# Designing a minibinder against a GYD domain protein

The target was a GYD domain-containing protein from Acidimicrobiales, possibly one domain of a longer chain.

Target sequence: MPKAVMFGKYSTEAWKGAVEQGATARETQVRALFESLGASLDGFYMLPGGDWDFMLMVDVPGADTLAAVKKAVSPTGAVVAQDTRVIMTAAEFDASGSGSYNAPNG

The binder was a helical miniprotein of 65 residues.

Starting sequence: SMTEEELFEEVKKIIRENKDMDVSDLISRLGKFVKKWVKENGEEPYKLDIKMLPVAILVVKIAKQ

A model of the two together, with the target as the first chain:
């Protein structure tokens, strides 16, 4: 199953909500959302430094799942910037073909 | 005024009545509804944020039935 890392930045309101609610409660809700879309959350990390506020690692069946997450989250107003990267293990990279480059299909 | 429990029951009703609506559009519409409730209850505007991930989860779960 493909893996992705998602960096995000909270709006001012979402930061206030996360502090009041607690990051653990926020993680539980994010996990529930991903599970409802057929994905699984491998990790949820708060980022104390840098321009990003949180990072999560997720197993998704495909790119349509990432799009479904974006469609569900964007209208909430909680995330004002994000960067999502498909990632692969070194072993997955080696197995994706020979030569200089291939796009993995997980 | 409406309690939080009554709010979420109304949210579920709106979702059931609008299962064919685009997911993002439905969540945005529900955001306006919940925002009105937050204001009417005299709460700070950021309290909307605490409600919206639960709303999004309900949309995904109910719209997939």
């Amino acid at each position: 199953m493909p893996k992705a890392v998602m960096f995000g930045k909270y709006s001012t309101e979402a930061w206030k909500g996360a502090v009041e609610q607690g990051a653990t409660a926020r993680e539980t809700q994010v996990r529930a959302l991903f599970e409802s879309l057929g994905a699984s959350l491998d990790g949820f990390y708060m980022l104390p430094g840098g321009d990003w506020d949180f990072m999560l690692m997720v197993d998704v069946p495909g790119a349509d799942t990432l799009a479904a997450v974006k469609k569900a989250v964007s209208p909430t107003g909680a995330v004002v910037a994000q960067d999502t990267r498909v990632i692969m293990t070194a072993a997955e990279f080696d197995a994706s073909g020979s030569g200089s480059y291939n796009a993995p299909n997980g | 005024s409406m309690t939080e429990e009554e709010l979420f029951e109304e949210v579920k009703k709106i979702i059931r009545e609008n299962k064919d609506m685009d997911v993002s559009d439905l969540i945005s519409r529900l955001g306006k509804f919940v925002k009105k409730w937050v204001k009417e209850n005299g709460e700070e505007p950021y309290k909307l944020d605490i409600k919206m991930l639960p709303v999004a989860i309900l949309v995904v779960k109910i719209a997939k039935q």

The site comprised the target's helical surface between Glu13 and Leu37, a second helical patch from Lys71 to Thr76, and adjoining loops. The binder faced it with its second and third helices.

All structures and binding outcomes here were predicted by a model, and none was measured. In each round, a script made substitutions in the incumbent, the best binder so far, and the variant was compared with it.

## Round 1

With Asp49 to Ser and Ile50 to Ala, the variant was predicted to bind far less favorably than the incumbent. No reliable pose emerged. On the binder's third helix, Asp49 had formed a salt bridge with target Arg26, while Ile50 covered target Gly17, Glu20 and Gln21. Shrinking both probably removed too much contact surface.

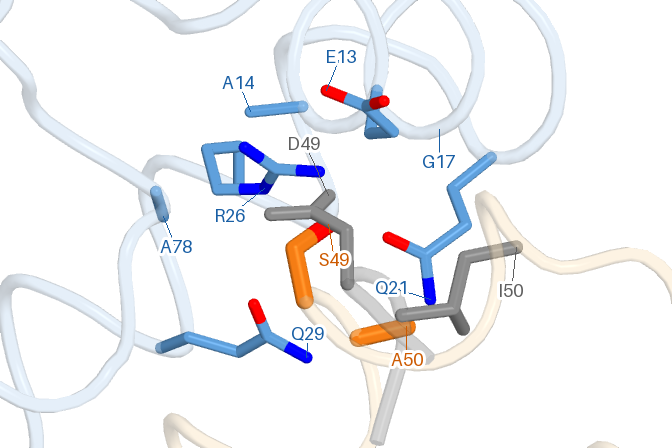
Asp49 to Ser and Ile50 to Ala near target Gly17 and Arg26, with old side chains gray, new ones orange and target residues blue. In every panel, a dashed line is a polar contact in that particular model; a bond that most other predictions lack is treated as absent in the text.

## Round 2

The model indicated that Asp49 to Glu with Leu53 to Val greatly weakened the interface. The binder's placement became uncertain. Glutamate kept the charge but lengthened its reach, while valine shortened a side chain that had rested on target Gln29 and Val30. Either could have spoiled the fit.

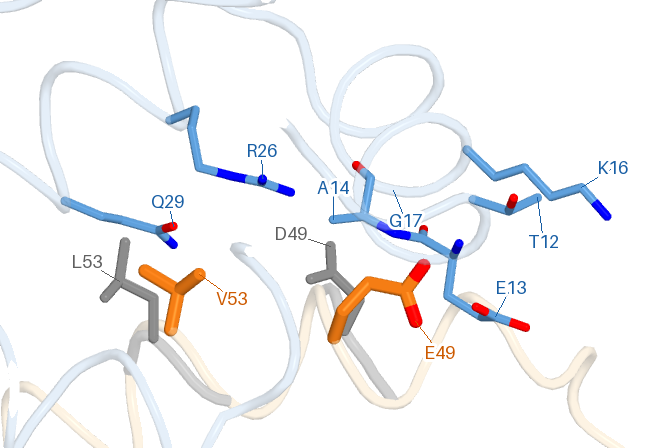
Asp49 to Glu and Leu53 to Val, overlaid on the earlier pose near target Glu13, Arg26 and Gln29.

## Round 3

According to the model, Ile27 to Tyr with Pro54 to Ala sharply decreased binding. No trustworthy complex resulted. Ile27, on the binder's second helix, had met target Ala72 and Pro75, a compact nonpolar patch that tyrosine may have overcrowded. Alanine also replaced the proline ring that had touched target Gln29.

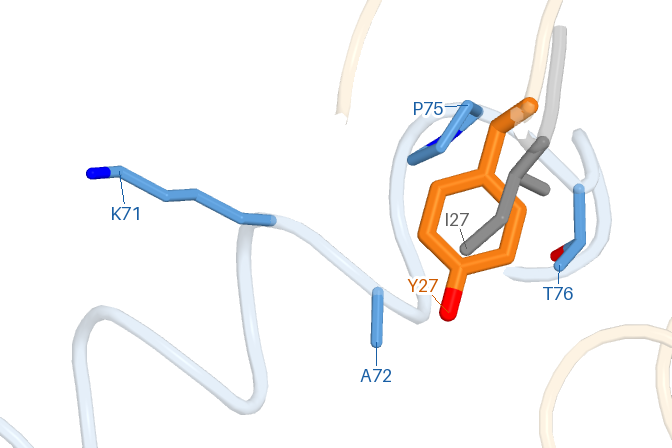
Ile27 to Tyr, overlaid on the earlier pose beside target Ala72 and Pro75.

## Round 4

Simulated binding was much less favorable with Ile50 to Val and Leu53 to Ile. The pose was unresolved. Both substitutions preserved hydrophobicity, but valine offered less surface to target Gly17, and isoleucine moved a branch closer to the backbone opposite target Gln29. Shape seemed to matter here as well as chemistry.

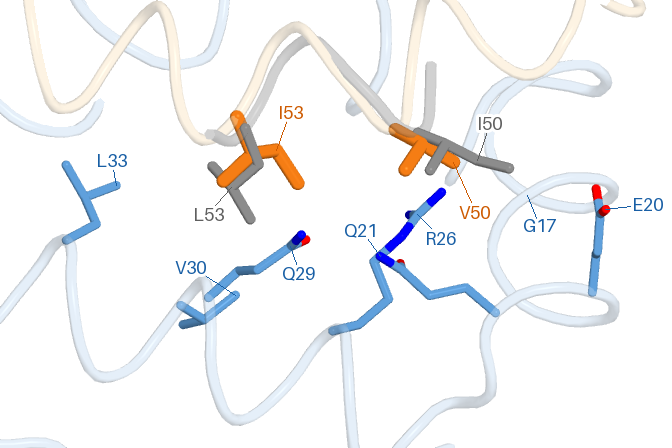
Ile50 to Val and Leu53 to Ile near target Gly17, Gln29 and Val30.

## Round 5

Asp49 to Glu with Leu53 to Phe severely weakened the modelled interface. The model could not settle on a pose. Phenylalanine may have been too bulky against target Gln29 and Val30, although Glu49, shared with round 2, could also have explained both results.

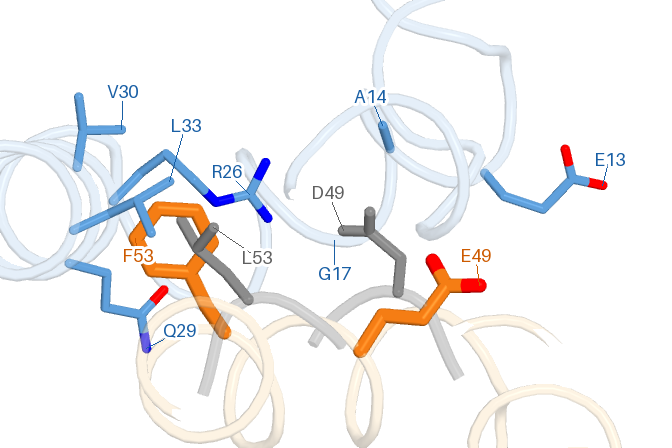
Asp49 to Glu and Leu53 to Phe, overlaid on the earlier pose near target Arg26, Gln29 and Val30.

## Round 6

By the model's account, Gly31 to Arg with Leu53 to Met increased binding, and the variant became the incumbent. Glycine had made no steady contact, whereas Arg31 reached from the second helix to lie against target Thr76 and hydrogen-bond to its backbone. Met53 stayed on target Gln29, and binder Val60 gained contact with target Leu33. Arginine was a plausible source of the gain, since carbonyls at a helix end readily accept hydrogen bonds, but it was not tested alone.

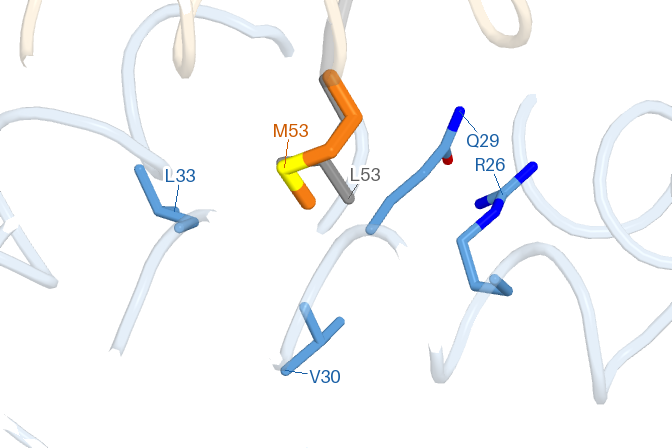
Leu53 to Met beside target Arg26, Gln29 and Val30.

## Round 7

The variant with Ile27 to Val and Asp49 to Phe was predicted to bind more favorably, and both substitutions were carried forward. Phe49 gave up the salt bridge to target Arg26, but kept target Glu13 and Ala14 and extended onto Gly77 and Ala78. Such small residues leave room for a flat ring, whose burial may have outweighed the lost charge pair.

Val27 still covered target Ala72 and Pro75. Binder Val23 gained contact with target Lys71 and Ala72, and binder Ala56 with target Ala72, while binder Pro54 left target Gln29.

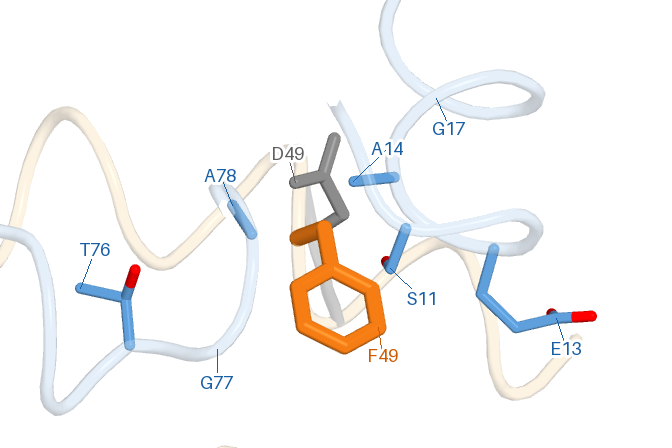
Asp49 to Phe among target Glu13, Ala14, Gly77 and Ala78.

## Round 8

The model found that Tyr46 to Ile with Ile57 to Phe greatly weakened the interface. It gave no dependable pose. Tyr46 had stretched across target Glu13, Lys16, Gly17 and Glu20, hydrogen-bonding to the last, which isoleucine's side chain cannot do. Phe57 may also have crowded target Gln29 and Leu33.

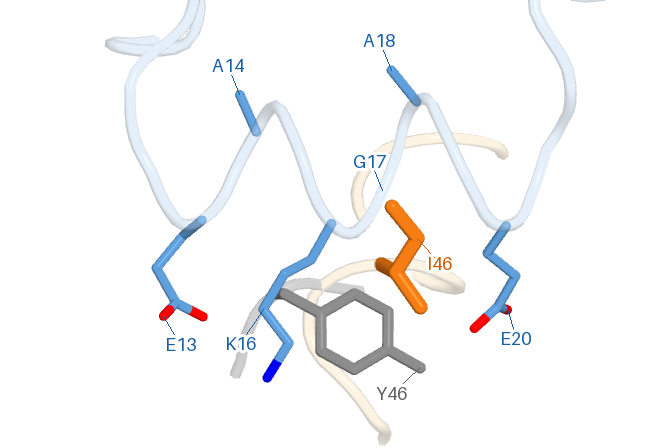
Tyr46 to Ile, overlaid on the earlier pose near target Lys16, Gly17 and Glu20.

## Round 9

According to the model, Ile50 to Val with Ile57 to Arg reduced binding drastically. The docking was uncertain, as with Val50 in round 4. Besides trimming the cover over target Gly17, this pair put a charge where isoleucine had met target Leu33, probably a poor exchange.

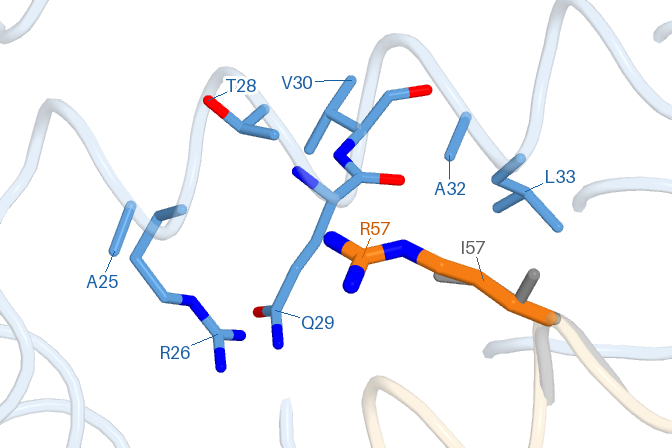
Ile57 to Arg, overlaid on the earlier pose near target Gln29 and Leu33.

## Round 10

With Arg31 to Lys and Met53 to Leu, predicted binding was far less favorable than the incumbent's. No convincing pose was found. Met53 had by now been touching target Arg26, Gln29 and Val30, but leucine had docked there in the starting design. Suspicion therefore leaned toward lysine, which has fewer hydrogen-bond donors than arginine to offer target Thr76.

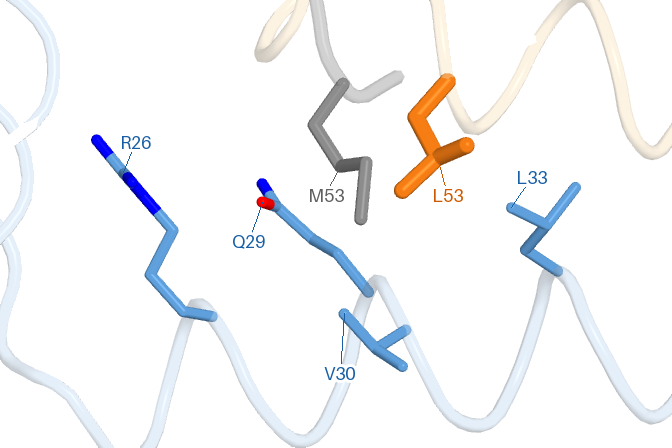
Met53 to Leu near target Arg26, Gln29 and Val30.

## Round 11

Lys51 to Leu with Met53 to Leu strengthened the modelled interface, giving a new incumbent. Leu53 rested on target Arg26 and Gln29, the backbone of binder Phe49 gained a hydrogen bond to target Arg26, and binder Pro54 returned to target Gln29. Binder Tyr46 lost its packing against target Glu13, and both it and binder Lys47 lost their polar links to target Glu20.

Neither residue at position 51 touched the target steadily, so any effect there was presumably indirect. Leu53 was evidently acceptable in this setting, which added to the suspicion of Lys31.

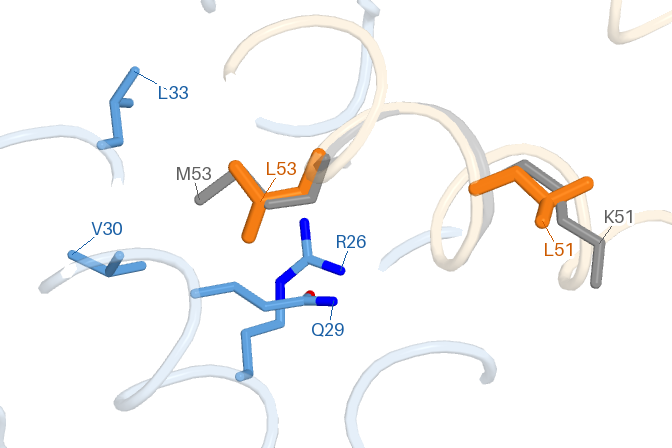
Met53 to Leu and Lys51 to Leu, with target Arg26, Gln29 and Val30.

## Round 12

The model predicted that Val23 to Ala with Met52 to Phe steeply decreased binding. The binder had no well-defined placement. Alanine offered less surface to target Lys71 and Ala72, while a rigid ring may have fitted target Thr76 less well than flexible methionine.

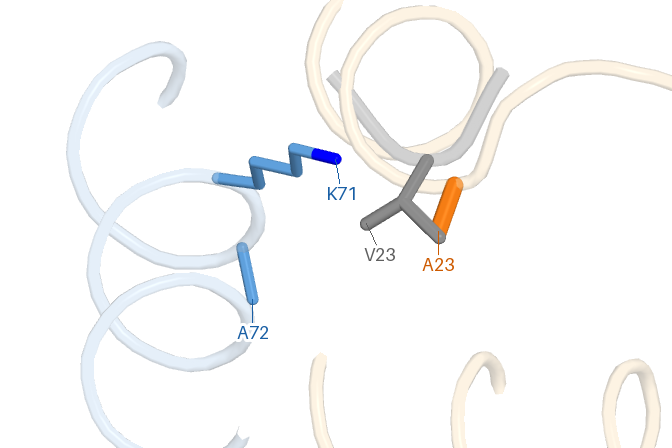
Val23 to Ala beside target Lys71 and Ala72.

## Round 13

Simulated binding was far less favorable with Val27 to Pro and Val60 to Leu. The pose could not be trusted. Proline lacks the amide hydrogen a helix needs and may have distorted the segment facing target Ala72 and Pro75. Leucine added bulk where valine already met target Leu33, Ser36 and Leu37.

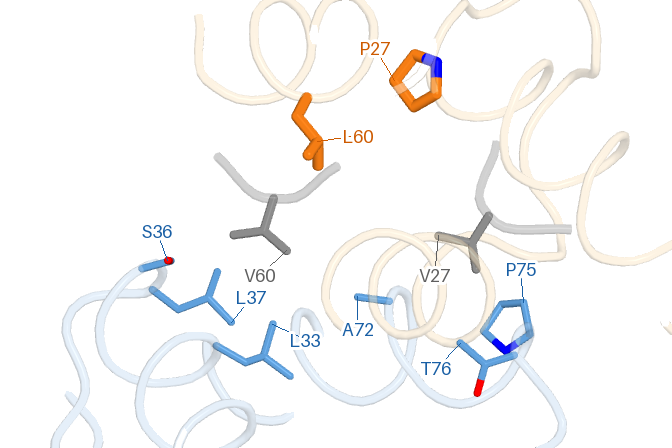
Val60 to Leu and Val27 to Pro, overlaid on the earlier pose near target Leu33, Leu37 and Pro75.

## Round 14

The model indicated that Val23 to Lys with Tyr46 to Asn greatly weakened the interface. Lys23 made no steady contact, perhaps repelled by target Lys71. Asn46 still touched target Lys16 and Gly17 and hydrogen-bonded to Glu20, but lost tyrosine's packing on Glu20 and its backbone bond to target Glu13. The new polar link apparently did not repay these losses.

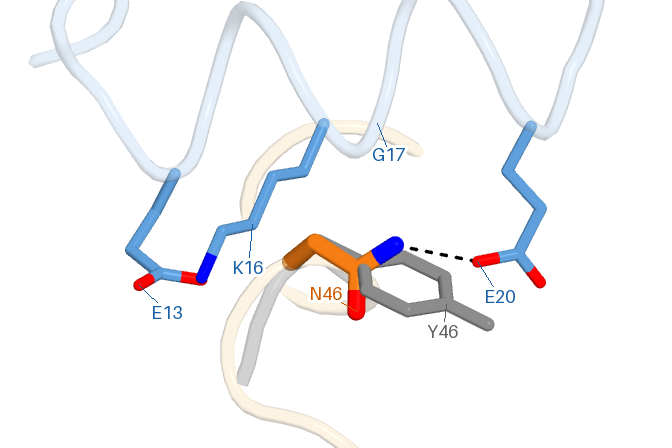
Tyr46 to Asn beside target Glu13, Lys16, Gly17 and Glu20.

## Round 15

According to the model, Val27 to Ile with Ile57 to His decreased binding by a wide margin. Ile27 added contact with target Thr76. His57 kept target Leu33, traded Gln29 for Ala32 and hydrogen-bonded to Ser36. Binder Leu53 gained target Val30, but binder Val23 lost target Lys71 and Ala72, and binder Lys61 lost target Ser36. The larger side chains may have lifted the edges of the interface.

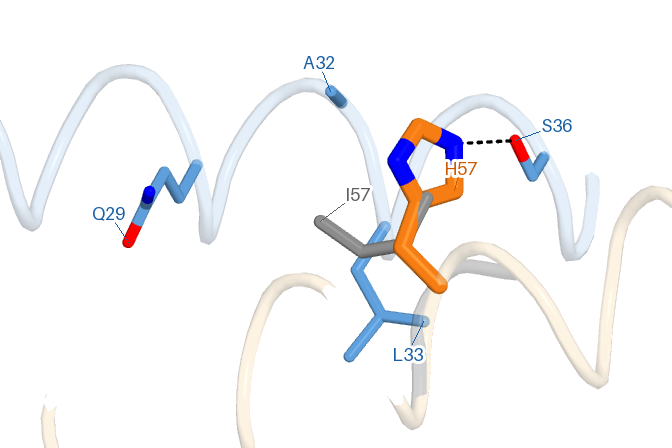
Ile57 to His among target Gln29, Ala32, Leu33 and Ser36.

## Round 16

The variant with Arg31 to Lys and Leu53 to Gln was predicted to bind less favorably. Lys31 reproduced arginine's contacts with target Thr76, so those contacts alone did not explain round 10. Gln53 kept leucine's partners and hydrogen-bonded to target Arg26, while binder Phe49 lost its backbone bond to that residue, possibly through competition. Binder Ile57 gained target Ala32, but binder Ile50 left target Glu20 and binder Pro54 left target Gln29.

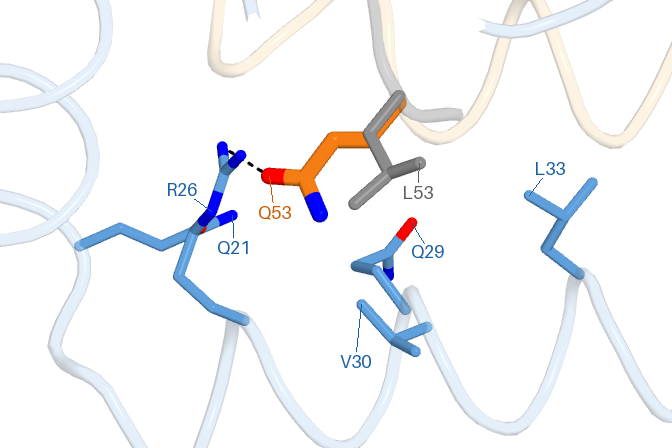
Leu53 to Gln beside target Arg26 and Gln29.

## Round 17

Phe49 to Ile with Met52 to Val severely weakened the modelled interface. Ile49 retained target Glu13, Ala14 and Ala78, but lost Gly77 and the backbone bond to target Arg26. Val52 still touched target Thr76, while binder Val27 slipped off target Ala72. Both replacements were smaller and branched near the backbone, and probably filled the space less well.

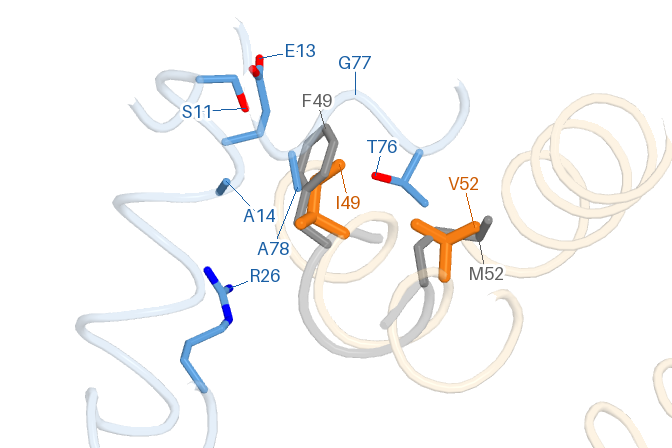
Phe49 to Ile and Met52 to Val near target Ala14, Thr76 and Gly77.

## Round 18

By the model's account, Ile50 to Leu with Lys61 to Phe sharply decreased binding. No credible pose remained. Leucine has isoleucine's volume but branches differently, which may have mattered against target Gly17, where the backbone lies exposed. Phenylalanine also set a nonpolar ring where lysine had touched target Ser36.

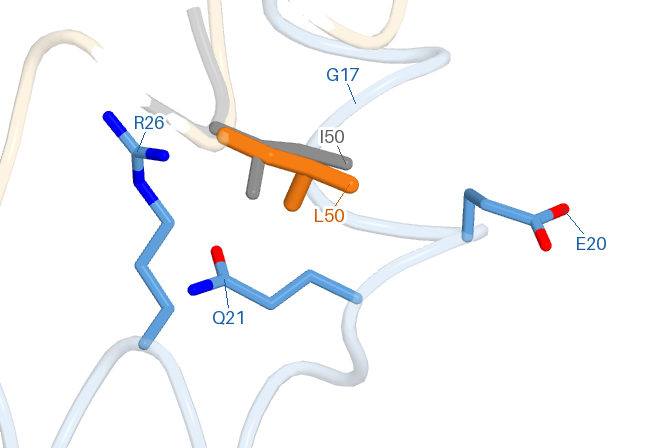
Ile50 to Leu, overlaid on the earlier pose near target Gly17, Glu20 and Gln21.

## Round 19

With Pro45 to Thr and Phe49 to Leu, simulated binding was less favorable than the incumbent's. Thr45 still touched target Glu13, and Leu49 kept all of phenylalanine's partners, so the contacts did not explain the decline. Less complete filling or the loss of proline's rigidity could have contributed.

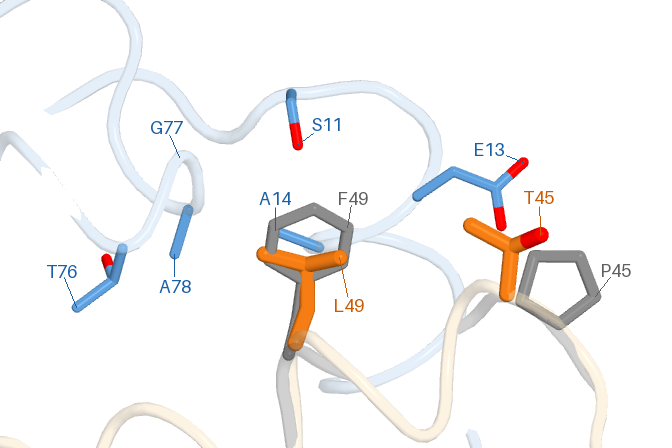
Phe49 to Leu and Pro45 to Thr near target Glu13, Ala14, Gly77 and Ala78.

## The final design and what the target wants

The round 11 design was the best overall, with a confidently modelled interface and far better predicted binding than the start. It carried Ile27 to Val, Gly31 to Arg, Asp49 to Phe and Lys51 to Leu, with position 53 back at leucine.

Final sequence: SMTEEELFEEVKKIIRENKDMDVSDLVSRLRKFVKKWVKENGEEPYKLFILMLPVAILVVKIAKQ

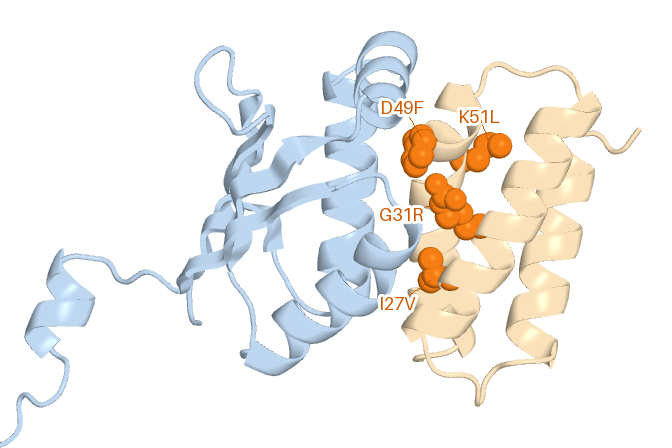
The final complex, with the target pale blue, the binder pale orange and side chains that differ from the start as orange spheres.

Substitutions always came in pairs, so preferences at single positions remained inferences. On the binder's third helix, the predictions favored aromatic residues at 46 and 49, with tyrosine along target Lys16 to Glu20 and phenylalanine over target Ala14, Gly77 and Ala78. They favored closely fitted nonpolar side chains beyond these: Ile50 on target Gly17, Met52 on target Thr76, Leu53 on target Arg26 and Gln29, Ile57 on target Leu33, and Val60 on target Leu33 and Leu37.

On the second helix, they favored compact valines at 23 and 27 against target Lys71, Ala72 and Pro75, with Arg31 reaching the backbone of target Thr76. Binder Ser24, never varied, hydrogen-bonded to the backbone of target Lys71.

The predictions disfavored most variants that resized or reshaped the packed residues, and those that put proline at 27 or lysine at 31, or introduced polar side chains at 23, 53 or 57. Overall, they favored snug packing and hydrogen bonds involving the backbone over added salt bridges or polar side-chain pairs.